# Designing an antibody against Immunity protein 50

The target is Immunity protein 50 from Jiangella: MTPHSYAAFPSLHDVYLEDSWVLGVFPAEHEVTFRIEAVLTAAHPHYQPPKPGEQYCYALADLQIRSTAPIDHQLSGARPAVDRSGTSDLGNIDTFRPTGPSTWELRGDWGAVTVQHPHVDLALRGTTP

The starting antibody Fv, numbered sequentially along each chain: VH: EVHLLESGGNLVQPGGSLRLSCAASGFSFRSRIMSWVRQAPGKGLEWVSGVNADGSETDYADAVKGRFTITRDNSKNTLYLQMNSLRAEDTAIYYCAKGMSRTITGPFSSWGQGTLVTVSS VL: DIQMTQSPSSLSASVGDRVTITCQASQDIDDYLAWYQQKPGKAPELRIYDATTLFTGVPSRFSGSGSGTDFTFTISSLQPEDIATYYCQQYDESPLTFGPGTKVDIK

Structure prediction before any mutation:
């Protein structure tokens, strides 16, 4: 039994969003796209053994959330935090859960997105260089 | 919602030891760099120690090196600070602080409410 | 170690006033600078990071500017709930260091 509310979306089966890293957030009126390094579990069809030194299988992906209703977003306008190595990210998707009968919310250090009747897809971007 | 809860602060004699804990929830603890930051009564903030996500790299402020040890248990979502050879100047509120990034220690996006350590004879 | 200074050490202003706090680093820290607000009896809260970026949920009256060694934190219209001590912090290199703080009161 999975404790994750977002397991309700078939495209997110066998994905751990809380451990996935957000690389960008691209809002539009009826769609928001999260560019992520998605954590795939061993049951995921595209699972590969973790690279040396990594705890998880990470796959570059676009998490696309669409709705016929306008999507409400409260984004910080954040630029990714950049260390001296040039690596950057906007943190994780800390939660993706229902907040009402058909209303879902995503939250993290990058902000919040509230969506009515979401349609959720995860599009893997293939092999990451 | 991110939640950090410190515990273990107490009154101790100089030379004594304490172990602080920080229970974490609402975020991927195992993915984040974590730190301890302290604040002496009426004074400013002082970074004490940090540890990377898997616990393999630690760092310490000069004032506490050799006396304090930061550890983490990712299976329990808990950060620890072992404090030995305590001195009066270690008296402070000790905060658990969550980093924003997997690769750099700061900045600190979330803080606990702190636990008070008093070192007095 | 990178030393951080802040000015002024304290100030009092009226509701609606523009408040400016400065922070100076002893060496170039690029934009690896954060501003925290600490209300009396509470933990610090992040307001600005990367010198100019507003943290999520922070009111737009707060802003930050600067790079290198000289940084400014501004409250465009001071509100009663902004009574706090404000700290800058560099995270360019270890050990991470904070400024001494600026206490802001309403007169």
């Amino acid at each position: 039994m999975t404790p994750h509310s977002y397991a309700a979306f078939p495209s997110l089966h066998d994905v751990y969003l809380e451990d996935s890293w957000v690389l960008g957030v691209f809002p539009a009126e009826h769609e928001v796209t999260f560019r992520i390094e998605a954590v795939l579990t061993a049951a995921h069809p595209h699972y590969q053994p973790p690279k040396p030194g990594e705890q998880y299988c990470y796959a570059l992906a676009d998490l696309q959330i669409r709705s016929t209703a306008p999507i409400d977003h409260q984004l910080s306008g954040a630029r990714p935090a950049v260390d001296r190595s040039g690596t950057s990210d906007l943190g994780n998707i800390d939660t993706f859960r229902p907040t009402g009968p058909s209303t879902w919310e995503l939250r993290g250090d990058w902000g919040a997105v509230t969506v009515q009747h979401p349609h959720v897809d995860l599009a893997l971007r293939g092999t990451t260089p | 919602e991110v939640h950090l809860l410190e515990s273990g602060g107490n009154l101790v004699q100089p030379g004594g030891s304490l172990r602080l804990s920080c229970a974490a929830s609402g975020f991927s603890f195992r993915s984040r760099i974590m730190s301890w930051v302290r604040q002496a009564p009426g004074k400013g903030l002082e970074w004490v120690s940090g540890v990377n996500a898997d616990g393999s790299e630690t760092d310490y402020a000069d004032a506490v090196k050799g006396r304090f040890t930061i550890t983490r248990d990712n299976s329990k979502n808990t950060l620890y600070l072992q404090m030995n050879s305590l001195r009066a100047e270690d008296t402070a509120i000790y905060y658990c602080a969550k980093g924003m990034s997997r690769t750099i220690t700061g900045p600190f996006s979330s803080w606990g409410q702190g636990t008070l350590v008093t070192v007095s004879s | 170690d990178i030393q951080m200074t802040q000015s002024p050490s304290s100030l009092s202003a009226s509701v609606g006033d523009r408040v400016t706090i400065t922070c100076q680093a002893s060496q170039d820290i690029d934009d690896y600078l954060a501003w925290y607000q600490q209300k009396p009896g509470k933990a610090p809260e992040l307001r600005i990071y990367d010198a100019t970026t507003l943290f999520t949920g922070v009111p737009s009256r707060f802003s930050g500017s600067g790079s290198g060694t000289d940084f400014t934190f501004t409250i465009s219209s001071l509100q009663p709930e902004d009574i706090a001590t404000y700290y800058c912090q560099q995270y360019d290199e270890s050990p991470l260091t904070f400024g001494p703080g600026t206490k802001v009161d309403i007169k």

All structures and binding outcomes here come from computation, and none has been measured.

## Heavy CDR-H1 and the light loops

What happens to binding in the variant with heavy R30S, heavy S31A and light E93S? It is predicted to fall sharply. In the starting design, our baseline, heavy Arg30 forms a salt bridge with target Asp19 and a hydrogen bond with target Tyr56, while heavy Ser31 rests against target Trp21. The variant cannot be placed reliably, so blaming the lost positive charge is an inference.

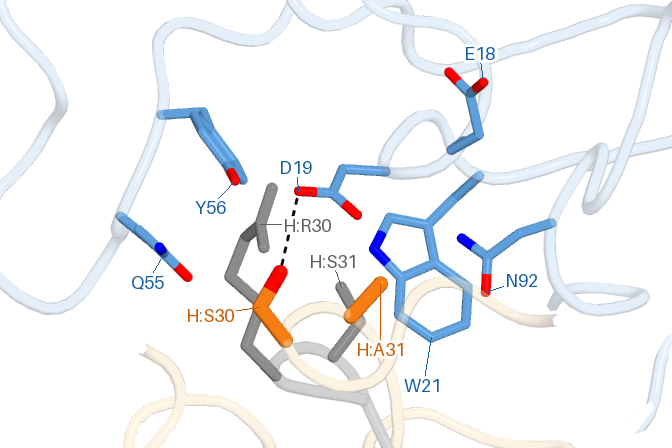
Heavy R30S and S31A near target Asp19, Trp21 and Tyr56, with old side chains gray, new ones orange and target residues blue. These views use one predicted model apiece and draw its polar contacts as dashes; the text counts only contacts that most of the models share.

Do heavy R32F, light D50E and light T52N help or hurt? They hurt predicted binding badly. Heavy Arg32 hydrogen-bonds to target Asn92 and pairs with target Asp109, and a phenylalanine side chain can do neither. The original light residues only graze the target, making the lost arginine the likelier cause, though no dependable structure emerges.

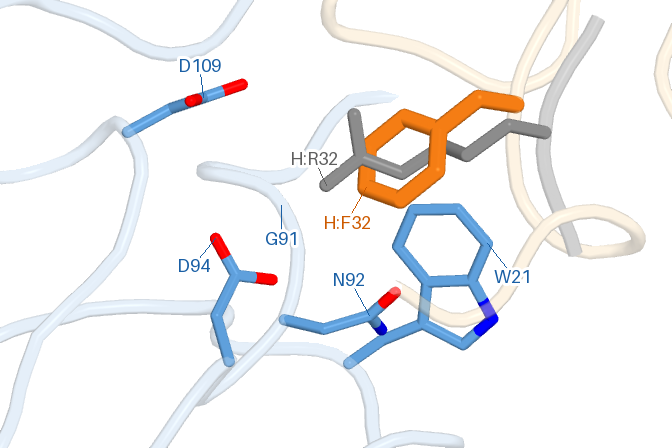
Heavy R32F near target Asn92, Asp94 and Asp109.

Does combining heavy R30Y, light Y32F and light L54I damage binding? It does; modelled binding suffers. Tyrosine offers bulk at heavy position 30 but no charge to complement target Asp19. That suggests size cannot replace charge here, although this variant's placement is also uncertain and the light swaps may contribute.

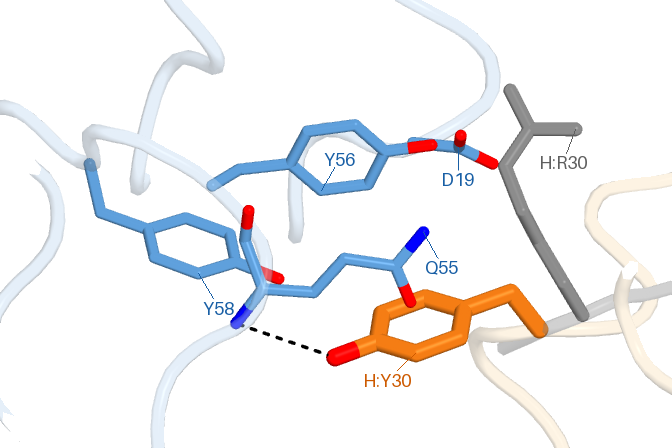
Heavy R30Y beside target Asp19 and Tyr56.

Is the variant with heavy G26I and S28V going to bind worse? Yes, the prediction is worse. Heavy Val28 lies against target Glu18 and makes a backbone hydrogen bond with target Asp94, but lacks serine's hydrogen bond to target Asp19. Heavy Arg30 also loses its bond to target Tyr56, and heavy Ile26 hardly reaches the surface. The new contacts apparently do not repay the old ones.

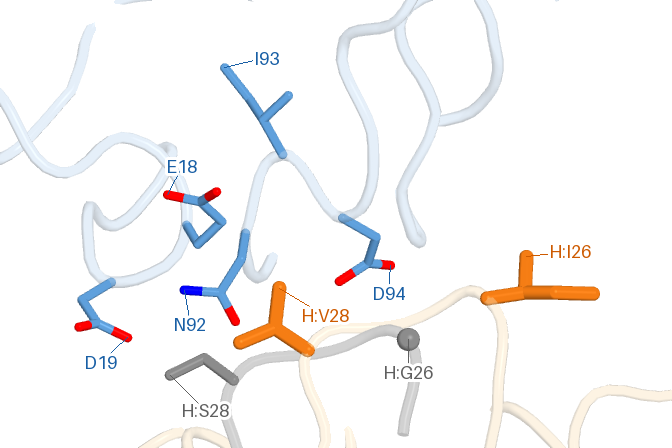
Heavy S28V and G26I near target Glu18, Asp19 and Asp94.

## Heavy CDR-H3 and light CDR-L2

How do heavy T103R, light Y32N and light T52S affect the bound state? Its computed stability is about the same, so the baseline stays. Heavy Arg103 leans on target Asp83 where threonine made a hydrogen bond, and both swapped light residues lose their faint contacts. Meanwhile, heavy Ile104 meets target Val82 and light Asp31 pairs with target Arg79, so gains may offset losses.

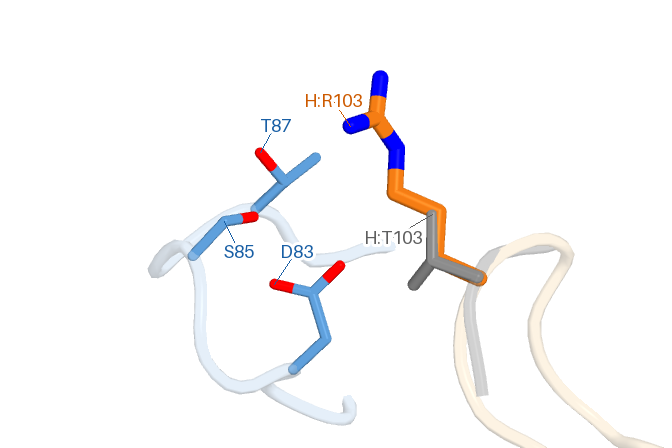
Heavy T103R near target Asp83, Ser85 and Thr87.

What becomes of binding with light Y49A and F55M? It is expected to go down. Light Phe55 sits against target Asp109, which methionine only brushes, and alanine loses the slight reach of light Tyr49 to target Ser76 and Ala78. The aromatic rings probably supply useful surface, which a new hydrogen bond from light Thr56 to the backbone of target Gln74 does not replace.

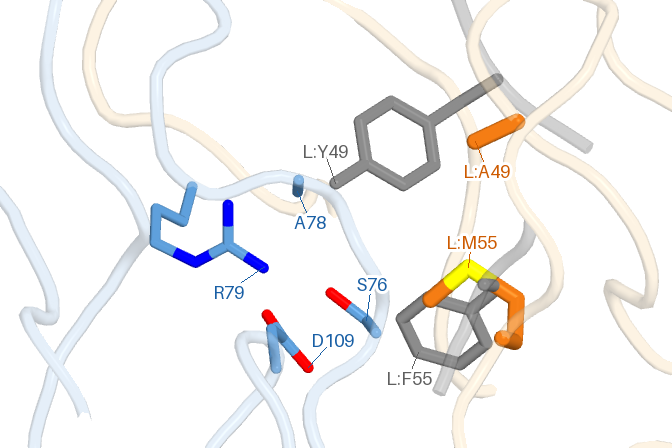
Light F55M and Y49A near target Ser76, Ala78 and Asp109.

Do heavy G26Y, heavy K98R and light L54E help or hurt? They help greatly in the model, and this variant becomes the baseline. Heavy Lys98 pairs only with target Asp109, whereas arginine bridges both Asp94 and Asp109. Its broad guanidinium group is well suited to sharing hydrogen bonds between carboxylates.

Light Glu54 also gains a backbone-to-backbone hydrogen bond with target Gly77, heavy Ser31 bonds to target Asp19, and heavy Arg32 settles against target Trp21. Heavy Tyr26 stays peripheral. The arginine is an attractive explanation, but the gain belongs to the swaps together.

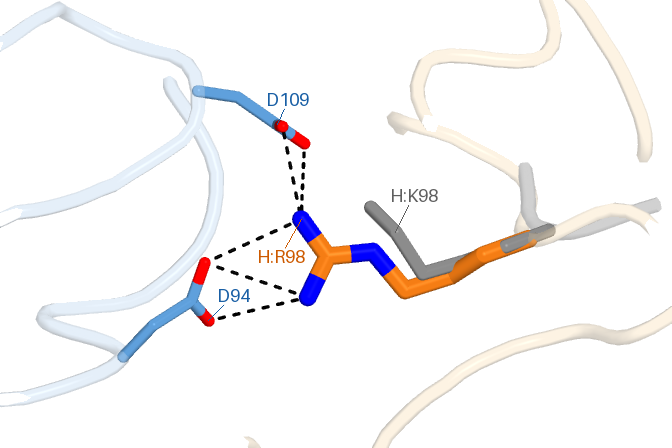
Heavy K98R with target Asp94 and Asp109.

## Around target Trp21 and the stretch from Gly77 to Thr87

Does pairing heavy S31T with light D50E damage binding? It does; predicted binding suffers severely. Heavy Thr31 contacts target Asp19 and Trp21 but gives up serine's hydrogen bond to Asp19. Light Glu50 gains a hydrogen bond to the backbone of target Val82. These contacts do not explain so large a drop.

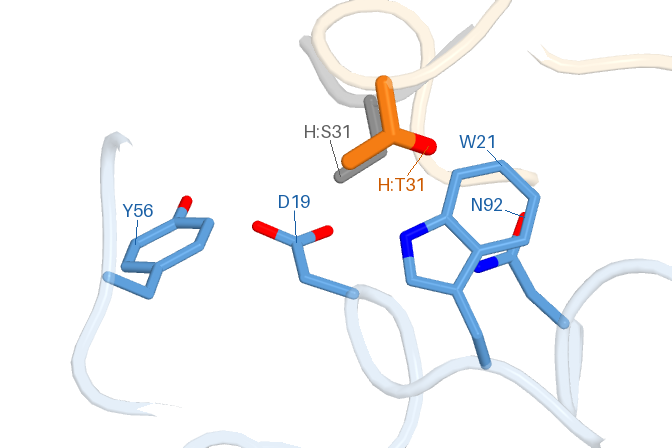
Heavy S31T beside target Asp19 and Trp21.

Will the variant with heavy R98K, heavy M100I and light F55W bind worse? Yes, far worse by prediction. Heavy Lys98 keeps target Asp109 but loses Asp94, and heavy Arg32 loses its own bridge to Asp94. Heavy Ile100 touches target Ala81 in place of Asp109, while light Trp55 keeps the old ring's contact. Losing the hold on target Asp94 is a plausible cause, though the bond from heavy Ser31 to target Asp19 goes too.

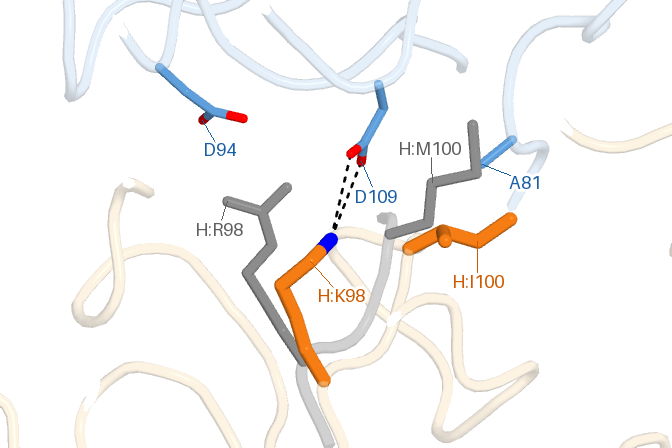
Heavy M100I and R98K near target Ala81, Asp94 and Asp109.

How would you characterise the impact of light T53P and D92F? The modelled bound state is destabilised. Light Phe92 retains a backbone hydrogen bond with target Arg84 but cannot keep aspartate's salt bridge. Proline shifts the contact at light position 53 from target Gly77 to Ala78 and Arg79, and heavy Arg32 leaves target Trp21. Either the lost charge pair or a stiffer loop could be responsible.

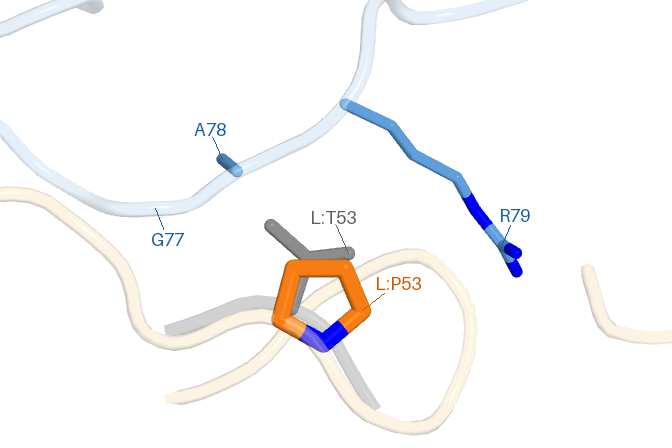
Light T53P along target Gly77, Ala78 and Arg79.

What happens to binding with heavy S31V, light D50N and light E93S? It is predicted to go up, and all three swaps join the baseline. Heavy Val31 trades serine's hydrogen bond for packing against target Asp19 and Trp21. Light Asn50 bonds to the backbone of target Pro80, heavy Ser101 gains a bond to target Asp83, and light Ser93 makes no lasting contact.

Threonine at heavy position 31 touches the same partners as valine, yet its variant fares poorly. The difference may lie in valine's greater hydrophobicity, or at light position 50, where a neutral amide can donate a hydrogen bond and a carboxylate cannot.

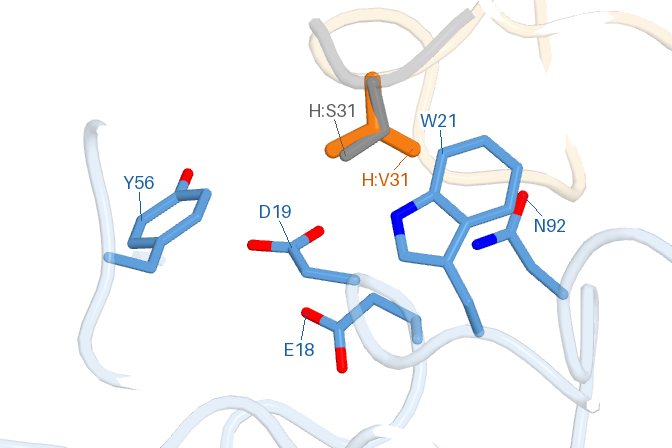
Heavy S31V beside target Asp19 and Trp21.

Do heavy V31A, R98K and T103R help or hurt? They hurt computed binding greatly. Heavy Ala31 scarcely reaches target Asp19 and Trp21, and heavy Lys98 again loses target Asp94. Heavy Arg103 exchanges a hydrogen bond to target Asp83 for one to Thr87. Since T103R appears in an earlier neutral variant, suspicion falls mainly on the other two swaps.

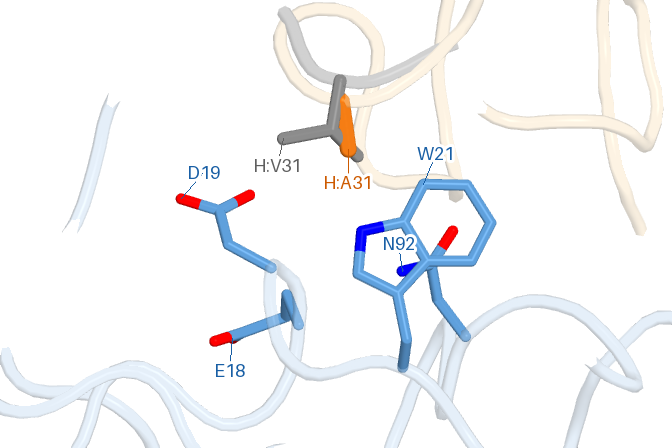
Heavy V31A near target Asp19, Trp21 and Asn92.

Do heavy G99L and T103A damage binding? They don't; predicted binding improves, and both enter the baseline. Heavy Ala103 gives up threonine's hydrogen bond to target Asp83 and nestles against Asp83 and Thr87. Heavy Ser101 also loses its bond, but backbone hydrogen bonds appear between heavy Arg102 and target Asp89, and between heavy Ile104 and target Asp83. Heavy Leu99 has no stable target contact, though replacing a flexible glycine may steady the loop.

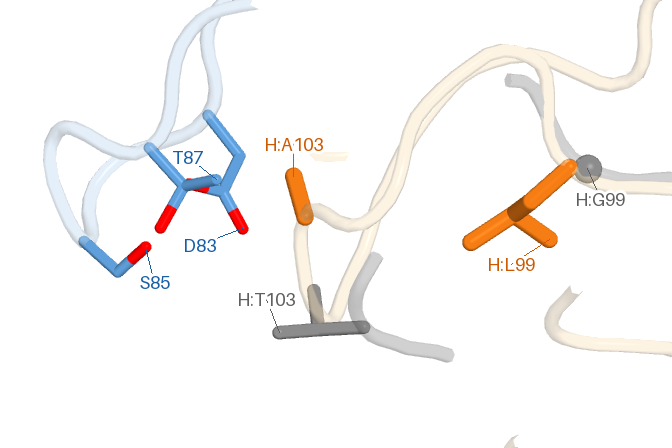
Heavy T103A and G99L with target Asp83, Ser85 and Thr87.

## The charged patches at target Glu18, Asp89 and Arg84

Is the variant with heavy S28R, light Y32S and light T53Q going to bind worse? Yes, it is expected to. Heavy Arg28 forms salt bridges with target Glu18 and Asp19, but heavy Arg30 loses Glu18, so the added charge may partly duplicate an existing one. Light Ser32 abandons tyrosine's packing across target Val82, Asp83 and Arg84, and light Gln53 loses threonine's hydrogen bond to target Arg79.

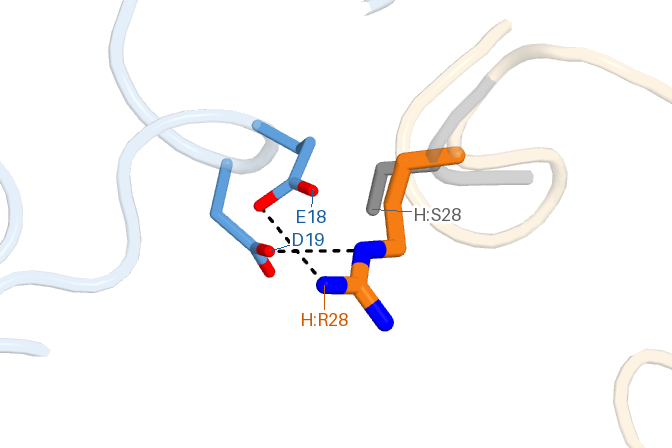
Heavy S28R with target Glu18 and Asp19.

What do heavy R30S, V31A and R98K do to the bound state? They strongly destabilise it in the model. Heavy Ser30 forfeits the salt bridges to target Glu18 and Asp19, heavy Ala31 keeps only target Trp21, and heavy Lys98 drops target Asp94. Each swap withdraws contact from an acidic residue, and their costs cannot be separated.

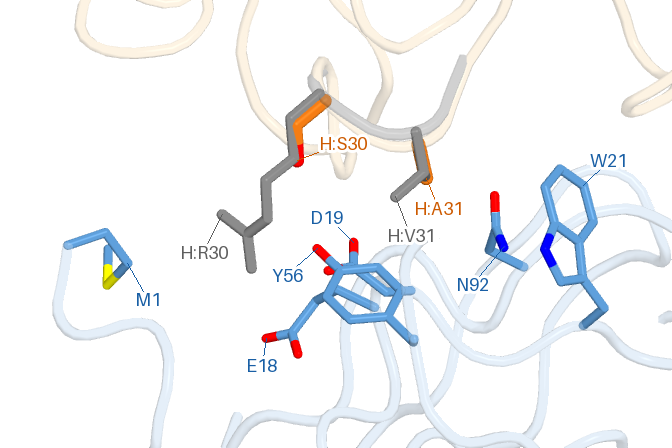
Heavy V31A and R30S near target Glu18, Asp19 and Trp21.

Where does binding go with heavy V31L and R102Y? It is predicted to drop steeply. Heavy Leu31 keeps valine's partners. Heavy Tyr102 still lies against target Trp21 and Thr87, but arginine's salt bridges to target Glu37 and Asp89 vanish, along with the recently gained backbone hydrogen bonds. Packing alone seems insufficient at this acidic site.

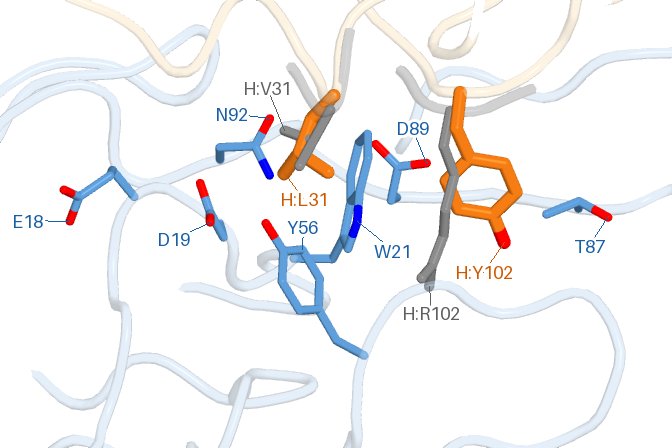
Heavy R102Y and V31L near target Asp19, Trp21, Thr87 and Asp89.

Do heavy F27Y, light Y32R and light E54L help or hurt? They hurt modelled binding. Heavy Tyr27 meets target His4 and Glu18 instead of Asp94, while heavy Ser28 switches its hydrogen bond from target Asp19 to Asp94. Light Arg32 loses target Val82 and brings a positive charge beside target Arg84, which may explain why light Asp30 loses its salt bridge there. Light position 54 remains marginal.

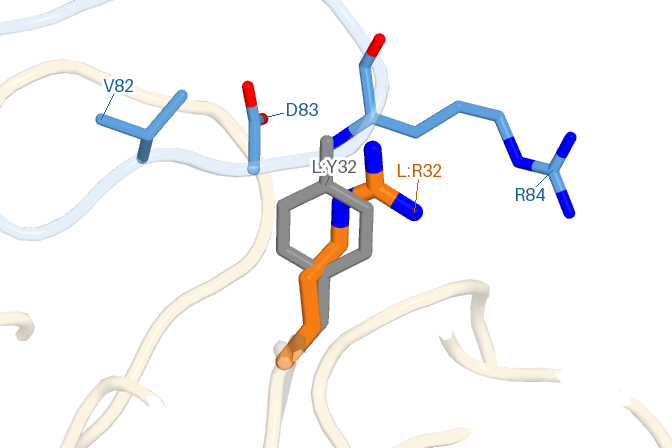
Light Y32R beside target Val82, Asp83 and Arg84.

## The whole interface

The best design carries heavy G26Y, S31V, K98R, G99L and T103A with light D50N, L54E and E93S. It is predicted to bind far better than the start, with a confidently modelled interface.

Its sequence is: VH: EVHLLESGGNLVQPGGSLRLSCAASYFSFRVRIMSWVRQAPGKGLEWVSGVNADGSETDYADAVKGRFTITRDNSKNTLYLQMNSLRAEDTAIYYCARLMSRAITGPFSSWGQGTLVTVSS VL: DIQMTQSPSSLSASVGDRVTITCQASQDIDDYLAWYQQKPGKAPELRIYNATTEFTGVPSRFSGSGSGTDFTFTISSLQPEDIATYYCQQYDSSPLTFGPGTKVDIK

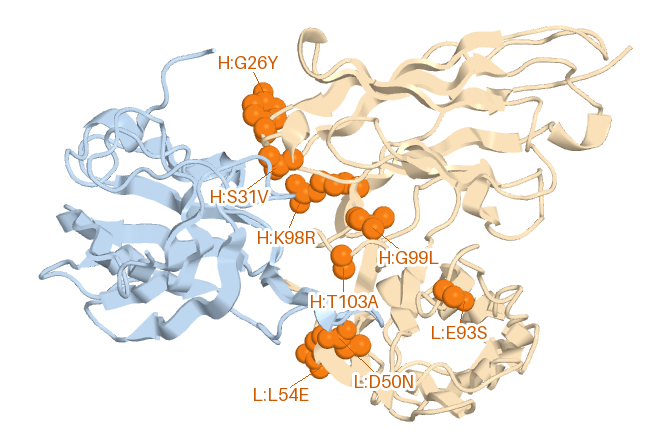
The final complex, with the target pale blue, the binder pale orange and side chains that differ from the start as orange spheres.

The predictions favor arginines facing the target's acids: heavy Arg30 at Glu18 and Asp19, heavy Arg32 and Arg98 at Asp94 and Asp109, and heavy Arg102 at Glu37 and Asp89. Around them, they favor compact side chains, with heavy Ser28 hydrogen-bonding to target Asp19, heavy Val31 against target Trp21, and heavy Ala103 where the loop backbone meets target Asp83.

On the light chain, they favor aromatic rings at positions 32, 49 and 55, neutral hydrogen-bonding residues at 50 and 53, and aspartates at 30 and 92 facing target Arg84.

Because every variant combines swaps, these preferences remain inferences. The predictions argue against removing the interface arginines, even for lysine at heavy position 98, and against alanine at heavy position 31, glutamate at light position 50, or stripping the light chain of its contacting rings.